The binder covered a patch of a bacterial VOC domain-containing protein where exposed leucines and a short acidic helix lie beside strands and loops bearing both greasy and polar side chains.

Target sequence: MKLWNYAVKVADLEDASAFYVRTLNAEPRIKGTVLGCDYRLLRLGDTRIFLFTRAPYEDLLGEDLPLGFLHVVFEVEDFDARVAALKREGATFFMEPQEIEAEFGRRRIAFFVAPGGVRTEIMEIIEDSGLA

Starting nanobody sequence: QVQLQESGGGLVQAGGSLRLSCAASRSIDNIFLINWYRQPPGMQRELVATIPRKGRTNYADSVKGRFTISRDRARNTVYLQMNSLKPEDTGVYYCNAIEVNKAAMKFLYYWGQGTQVTVSS

Backbone model:
């Protein structure tokens, strides 16, 4: 298991990207779209930042989330066992396990709310584009 | 459930045009997104164009200005007009529909079987 990225909702993808590049030496990796939402993926040291102007689950939730932190993402080895364990512990899922596909490749993902109201994604890579 | 049927592929010379069609088995008025993907020989499939239920169409940089996605609600069909075709556009083109399912708390993906486009030099 590893922290693969975190995600932030920003007003402007290019301005936010430039900020991270200029101030934290982030490396732009992908400009893309997932579930109709434009994103920018940057590497930052050993992790990554996803920038969104709208997170995909906002449409699922029927919400307009405030700017700022969105969620953290963990890559897990045994996705089905992890989902089962989280559900046994009573974790509340707000996006059930499903595949997604974008410029980064194909993943299986699920989202739950961790203690403190922290939106948390677990994912496994099914097919890696190599671009991230 | 949505069934998707692509048509309109074929062999065309570079510089030529093709129009792909994606016929849906039901009304497309409430489908959240309809996409065209393509899979070049020996490569991963890639997003080409998107038409959302609401909002702007979107295109991969490699096809901007040459390809146009559109829809005909009366025929429940989405089109991809491909102009100024290049050998690099060769591949299997797939139609993809995405629905929001709030009760299941996920997005539902539907794929067609694909149509071959071959652009000769």
């Amino acid at each position: 298991m590893k922290l693969w990225n975190y995600a932030v909702k920003v007003a402007d993808l290019e301005d936010a990207s430039a900020f991270y590049v200029r101030t934290l030496n982030a490396e732009p990796r992908i400009k893309g779209t997932v579930l109709g939402c434009d994103y920018r993926l940057l590497r930052l040291g050993d992790t990554r930042i996803f920038l969104f102007t709208r997170a995909p689950y906002e449409d699922l939730l029927g919400e307009d989330l405030p700017l700022g932190f969105l969620h953290v993402v963990f890559e897990v080895e045994d996705f089905d066992a992890r989902v089962a364990a989280l559900k046994r512990e009573g974790a509340t899922f707000f996006m059930e396990p499903q595949e997604i596909e974008a410029e980064f490749g194909r993943r299986r993902i699920a989202f739950f709310v961790a203690p403190g109201g922290v939106r948390t994604e677990i994912m496994e890579i099914i097919e890696d584009s190599g671009l991230a | 459930q949505v069934q998707l049927q692509e048509s309109g592929g074929g062999l065309v010379q570079a510089g030529g045009s093709l129009r792909l069609s994606c016929a849906a088995s039901r009304s497309i008025d409430n489908i959240f997104l309809i996409n065209w993907y393509r899979q070049p020989p020996g490569m991963q499939r890639e997003l080409v164009a998107t038409i959302p239920r609401k909002g702007r169409t979107n295109y991969a940089d490699s096809v901007k200005g040459r390809f146009t996605i559109s829809r005909d609600r009366a025929r429940n069909t989405v089109y991809l007009q491909m102009n100024s075709l290049k050998p690099e556009d060769t591949g299997v083109y797939y139609c993809n529909a995405i629905e929001v399912n709030k009760a299941a708390m996920k997005f539902l993906y539907y794929w067609g079987q694909g149509t071959q486009v071959t652009v000769s030099s």

Both chains are numbered sequentially, without an antibody numbering scheme. All structures and binding changes were computed, not measured in the laboratory. Each mutant was compared with the parent sequence, meaning the best design up to that point, and every mutated position belongs to the binder.

The first mutant combined L to M at position 33 with N to I at position 101. In CDR1, L33 had packed against target L35 and G36, while N101 in CDR3 had grazed target L60. The binder bearing both was predicted to stick far worse than the parent. It had no reliable pose, so neither mutation could be singled out.

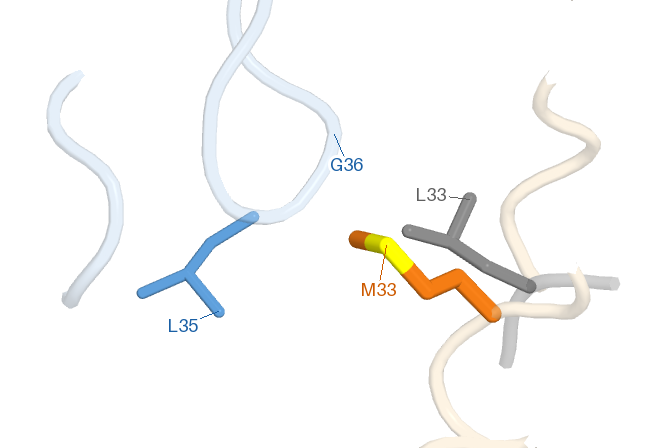
L to M at position 33 near target L35 and G36, with the old side chain gray, the new one orange and target residues blue. Each close-up shows one of several predicted models, with close polar atoms joined by dashes; the text counts only contacts that most of the models share.

Next came F to Q at position 107. This CDR3 ring had rested against target L35, L60, M95 and Q98, and its backbone had hydrogen-bonded to Q98. According to the prediction, the mutation made the binder far worse at holding the target. No dependable complex emerged, probably because a polar amide replaced an aromatic ring poorly among hydrophobic neighbors.

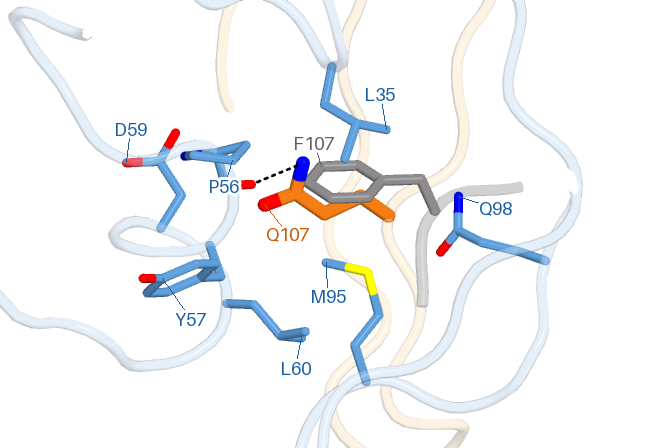
F to Q at position 107, with target L35, L60, M95 and Q98.

The neighboring mutation, K to S at position 106, replaced a lysine that lay against target Q98. For predicted binding, it was strongly detrimental, and the binder's placement became uncertain. Serine may have been too short to cover this surface, although that contact alone hardly explained so large a loss.

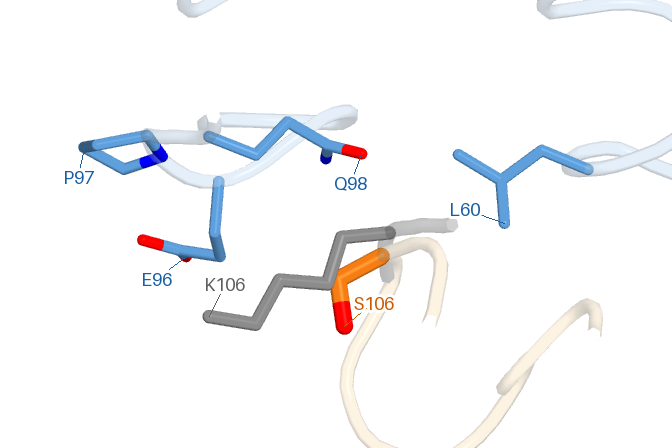
K to S at position 106, with target E96, P97 and Q98.

V to I at position 100 enlarged a CDR3 residue that packed against target L60. When assessed computationally, this mutant outperformed the parent and became the new parent sequence. Isoleucine kept the contact with L60 and also reached target D59. Its extra carbon probably filled space beside the helix while preserving valine's branched shape.

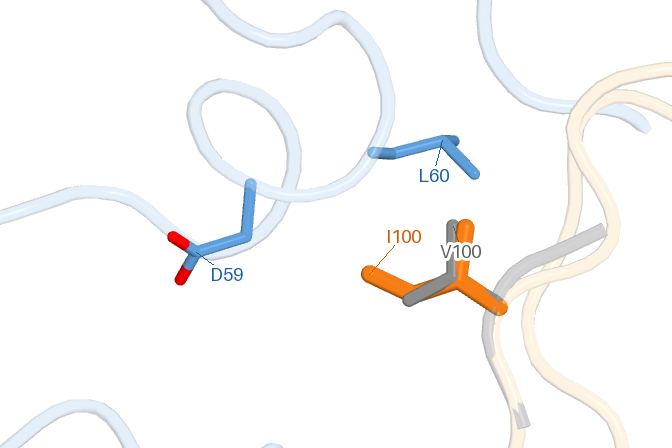
V to I at position 100, with target D59 and L60.

F to M at position 32 was then paired with M to F at position 105. In CDR1, F32 had leaned on target D59. In CDR3, M105 had touched target F94 and shared a backbone hydrogen bond with target E96. Once both were introduced, the binder was predicted to be far weaker, with no trustworthy pose. Both replacements were hydrophobic, which suggested that shape mattered at one site or both.

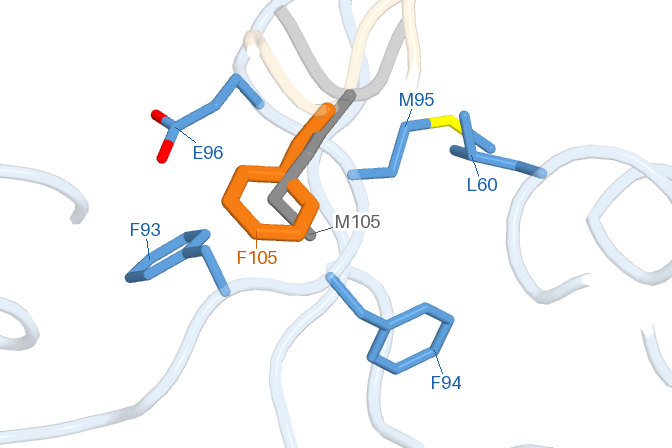
M to F at position 105, with target F94, M95 and E96.

Another mutant joined M to R at position 105 with F to M at position 107. M105 had lain on target F94, and F107 among target L35, P56, L60, M95 and Q98. This binder was expected to stick much less well than the parent, and its position on the target was unresolved. A charge beside F94, the loss of the ring at 107, or both could have been responsible.

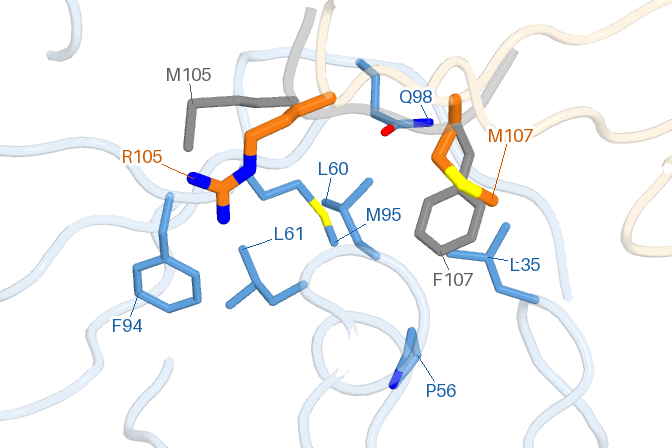
M to R at position 105 and F to M at position 107, overlaid on the parent's pose near target L35, L60, F94 and M95.

F to L at position 32 came with N to D at position 58. F32 had packed against target D59, and N58 in CDR2 had brushed target D38. By the prediction, the pair made the binder far worse at holding the target. L32 only skimmed target L35 and D59, D58 barely reached target T33, and framework R45 stopped packing against target E101. Looser packing or a new negative charge near D38 might have explained the loss.

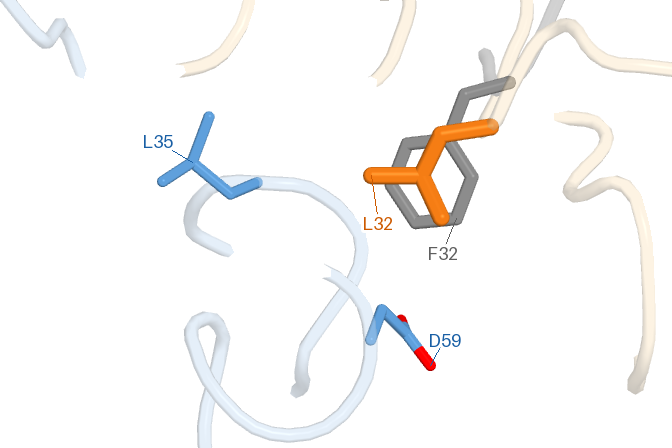
F to L at position 32, with target L35 and D59.

I to Y at position 100 altered the side chain resting on target D59 and L60. For modelled binding, the mutation was highly detrimental. No reliable pose was found, and the likeliest inference was that tyrosine was too bulky for the space beside the helix.

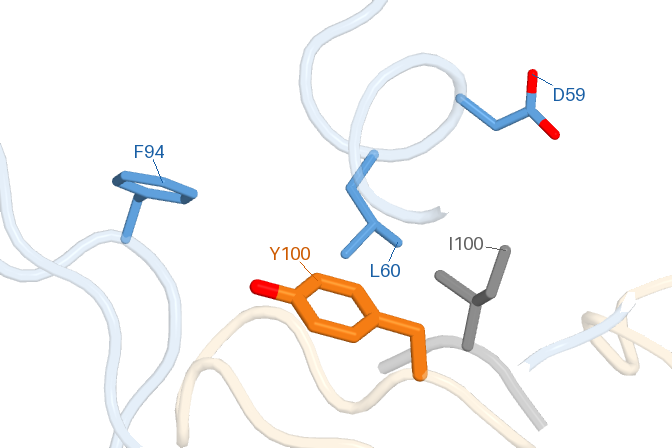
I to Y at position 100, with target D59, L60 and F94.

F to R at position 32 and Y to E at position 109 replaced rings touching target D59 and L35, respectively. In the computed assessment, the mutant greatly underperformed the parent. R32 formed a salt bridge with D59 and a hydrogen bond to the backbone of L35, but E109 found no stable partner, and binder R45 no longer packed against target E101. The new polar bonds apparently could not repay the lost packing.

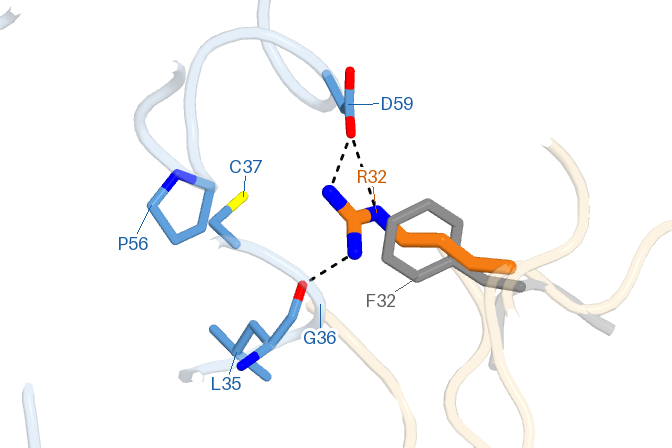
F to R at position 32, with target L35, G36 and D59.

F to Y at position 32 was combined with F to M at position 107. The first ring had contacted target D59, and the second the cluster around target L35, L60 and M95. With both introduced, the binder became far weaker in the prediction and lacked a credible pose. M107 had now appeared in two heavily penalized mutants, making it a suspect, though it was never tested alone.

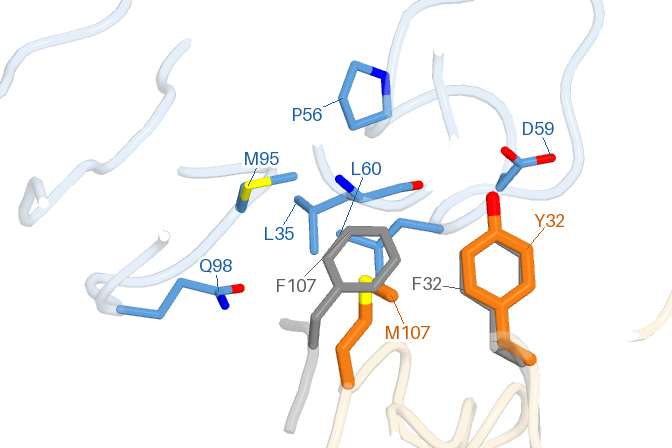
F to Y at position 32 and F to M at position 107, overlaid on the parent's pose near target L35, D59, L60 and M95.

The next mutant carried K to R at position 102 and Y to F at position 109, both in CDR3. K102 had grazed target L60 and G62, and Y109 had packed against target L35. This binder was predicted to stick about as well as the parent, which was retained. R102 hydrogen-bonded to the backbone of target D59 and L60, and F109 still covered L35, so the tyrosine hydroxyl seemed dispensable. Elsewhere, binder L47 met target T33 and binder D61 formed a salt bridge with target K31, while K106 lost its packing on target Q98.

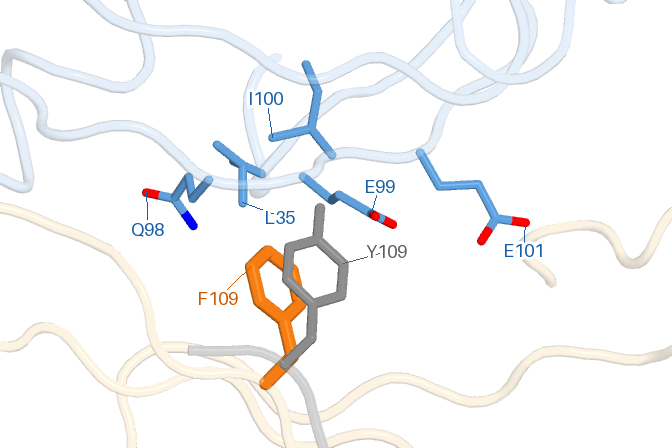
Y to F at position 109, with target L35, Q98, E99, I100 and E101.

I to A at position 100 shortened the side chain lying on target D59 and L60. According to the prediction, the binder became far worse at holding the target. Alanine scarcely reached either residue, and binder R45 and Y109 lost their contacts with target E101 and L35. Binder F32 gained packing on L35, and R53 and R56 formed salt bridges with target D59 and D38, without making up the difference. Position 100 appeared to need a medium-sized hydrophobic residue.

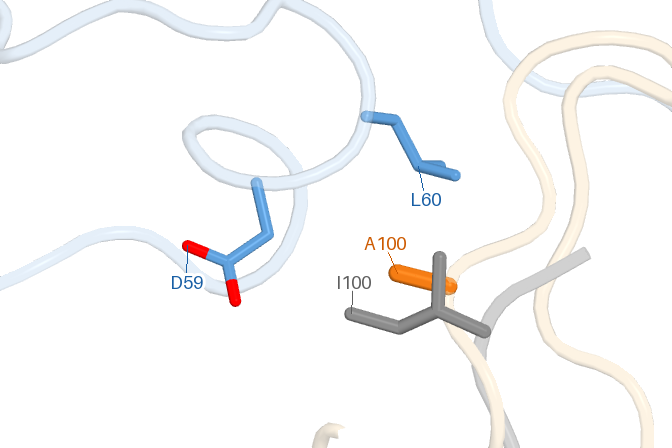
I to A at position 100, with target D59 and L60.

P to F at position 52 accompanied M to L at position 105. In CDR2, P52 had made no lasting contact, whereas M105 had packed against target F94. For predicted binding, the pair was beneficial, and both passed into the parent sequence. F52 settled on target G36, whose lack of a side chain may have let the ring approach closely. L105 kept the F94 contact and the backbone bond to target E96, and added packing against E96. Binder L47 gained target T33, while L33 lost target L35 and G36 and R45 lost its packing on target E101. Either mutation could have supplied the gain.

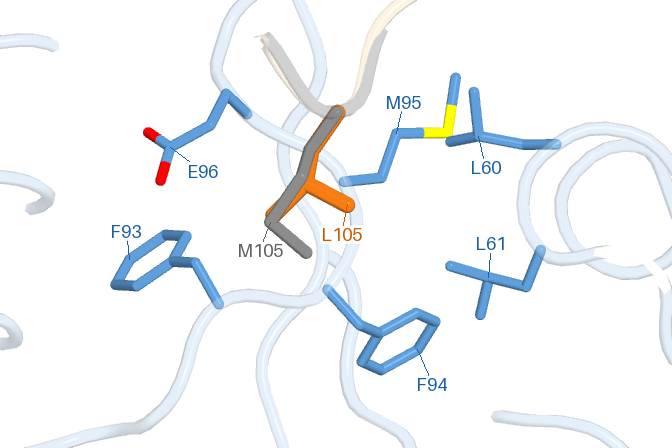
M to L at position 105, with target F94, M95 and E96.

F to H at position 32 and N to S at position 58 changed residues that had packed on target D59 and brushed target D38, respectively. Assessed by computation, the mutant performed much like the parent and was not adopted. H32 still lay against D59, and S58 made no persistent contact. A flat ring of a different kind apparently sufficed at 32, and the asparagine at 58 seemed to contribute little.

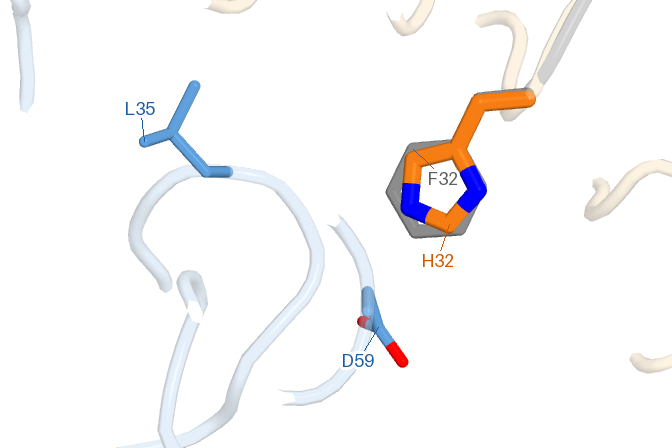
F to H at position 32, with target L35 and D59.

F to E at position 107 returned to the ring surrounded by target L35, P56, L60, M95 and Q98. Once glutamate was introduced, the binder was predicted to be far weaker, and it could not be placed reliably. Burying a charge among hydrophobic residues was probably costly, in keeping with the glutamine result.

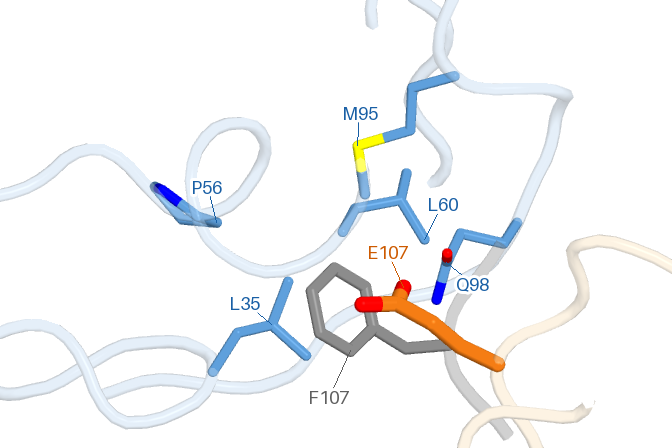
F to E at position 107, overlaid on the parent's pose near target L35, P56, L60, M95 and Q98.

K to R at position 106 was paired with Y to L at position 109. K106 had lain against target Q98, and Y109 against target L35 and I100. The binder bearing both was predicted to stick better, and it became the parent sequence. Yet R106 only grazed target L60, E96, P97 and Q98, and L109 only grazed target L35, Q98 and E99. These light contacts did not explain the improvement or reveal which mutation produced it.

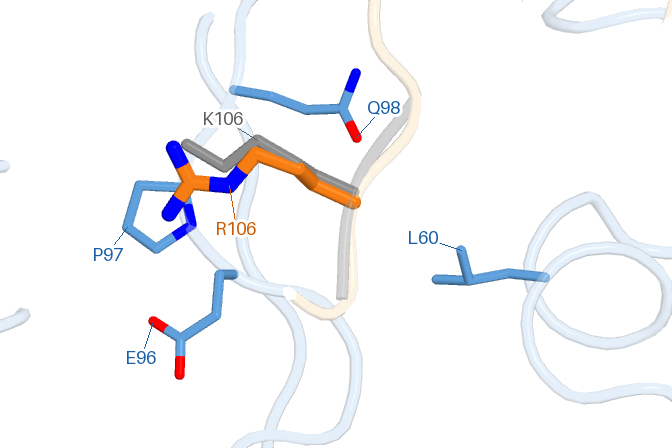
K to R at position 106, with target L60, E96, P97 and Q98.

R to I at position 106 replaced the arginine skimming target L60 and E96 through Q98. By the prediction, this made the binder about equally good at holding the target, so arginine stayed. Isoleucine packed against E96 and Q98. Taken with the serine result, this suggested that side-chain bulk mattered more here than positive charge.

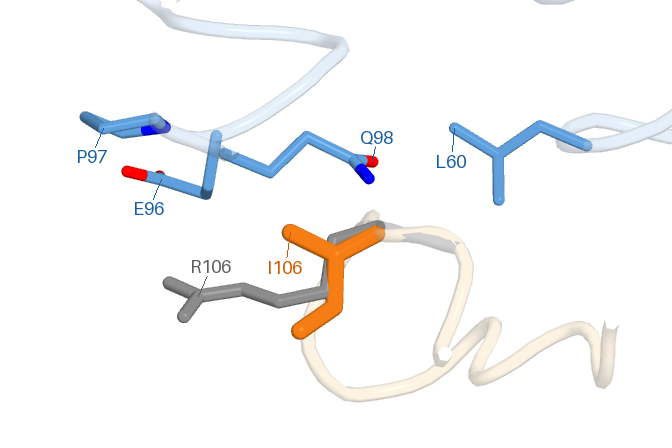
R to I at position 106, with target E96, P97 and Q98.

K to W at position 102 was joined with L to N at position 109. K102 had lightly touched target L60, L61 and G62, and L109 target L35, Q98 and E99. For computed binding, the pair was severely detrimental, leaving no convincing pose, and the parent was kept. Tryptophan may have crowded the end of the helix, or asparagine may have been too polar beside L35.

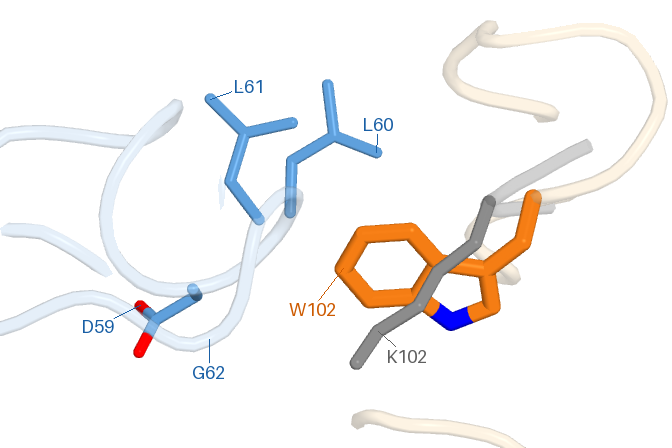
K to W at position 102, overlaid on the parent's pose near target D59, L60, L61 and G62.

The best design overall carried five mutations: P to F at position 52, V to I at 100, M to L at 105, K to R at 106 and Y to L at 109. It was predicted to bind far better than the starting nanobody, with a confidently modelled interface.

Final sequence: QVQLQESGGGLVQAGGSLRLSCAASRSIDNIFLINWYRQPPGMQRELVATIFRKGRTNYADSVKGRFTISRDRARNTVYLQMNSLKPEDTGVYYCNAIEINKAALRFLLYWGQGTQVTVSS

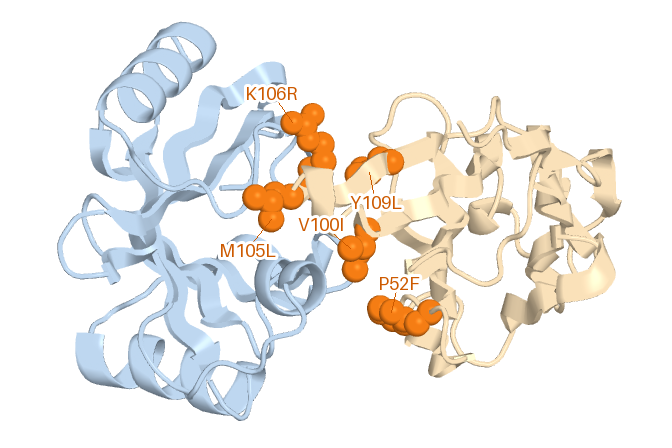
The final complex, with the target pale blue, the binder pale orange and side chains that differ from the start as orange spheres.

For this target, the predictions favored hydrophobic CDR3 side chains fitted around target L35, L60, F94 and M95. At the center, binder position 107 called for phenylalanine, and position 100 for isoleucine against target D59 and L60. Leucine or methionine suited position 105, beside target F94 and with its backbone bonded to E96, while the unmutated I98 covered target L35. Position 106 accepted lysine, arginine or isoleucine, and position 109 tyrosine, phenylalanine or leucine.

Around this core, the favored designs placed phenylalanine or histidine at 32 against target D59, and phenylalanine at 52 over target G36. In the final model, framework L47 packed on target T33, and framework R45 and D61 formed salt bridges with target E101 and K31. The predictions argued against glutamine or glutamate at 107, very small or very large residues at 100, and serine at 106. Less certainly, since these came only in paired mutations, they disfavored methionine at 107, arginine or phenylalanine at 105, glutamate or asparagine at 109, and trading hydrophobic packing for new salt bridges.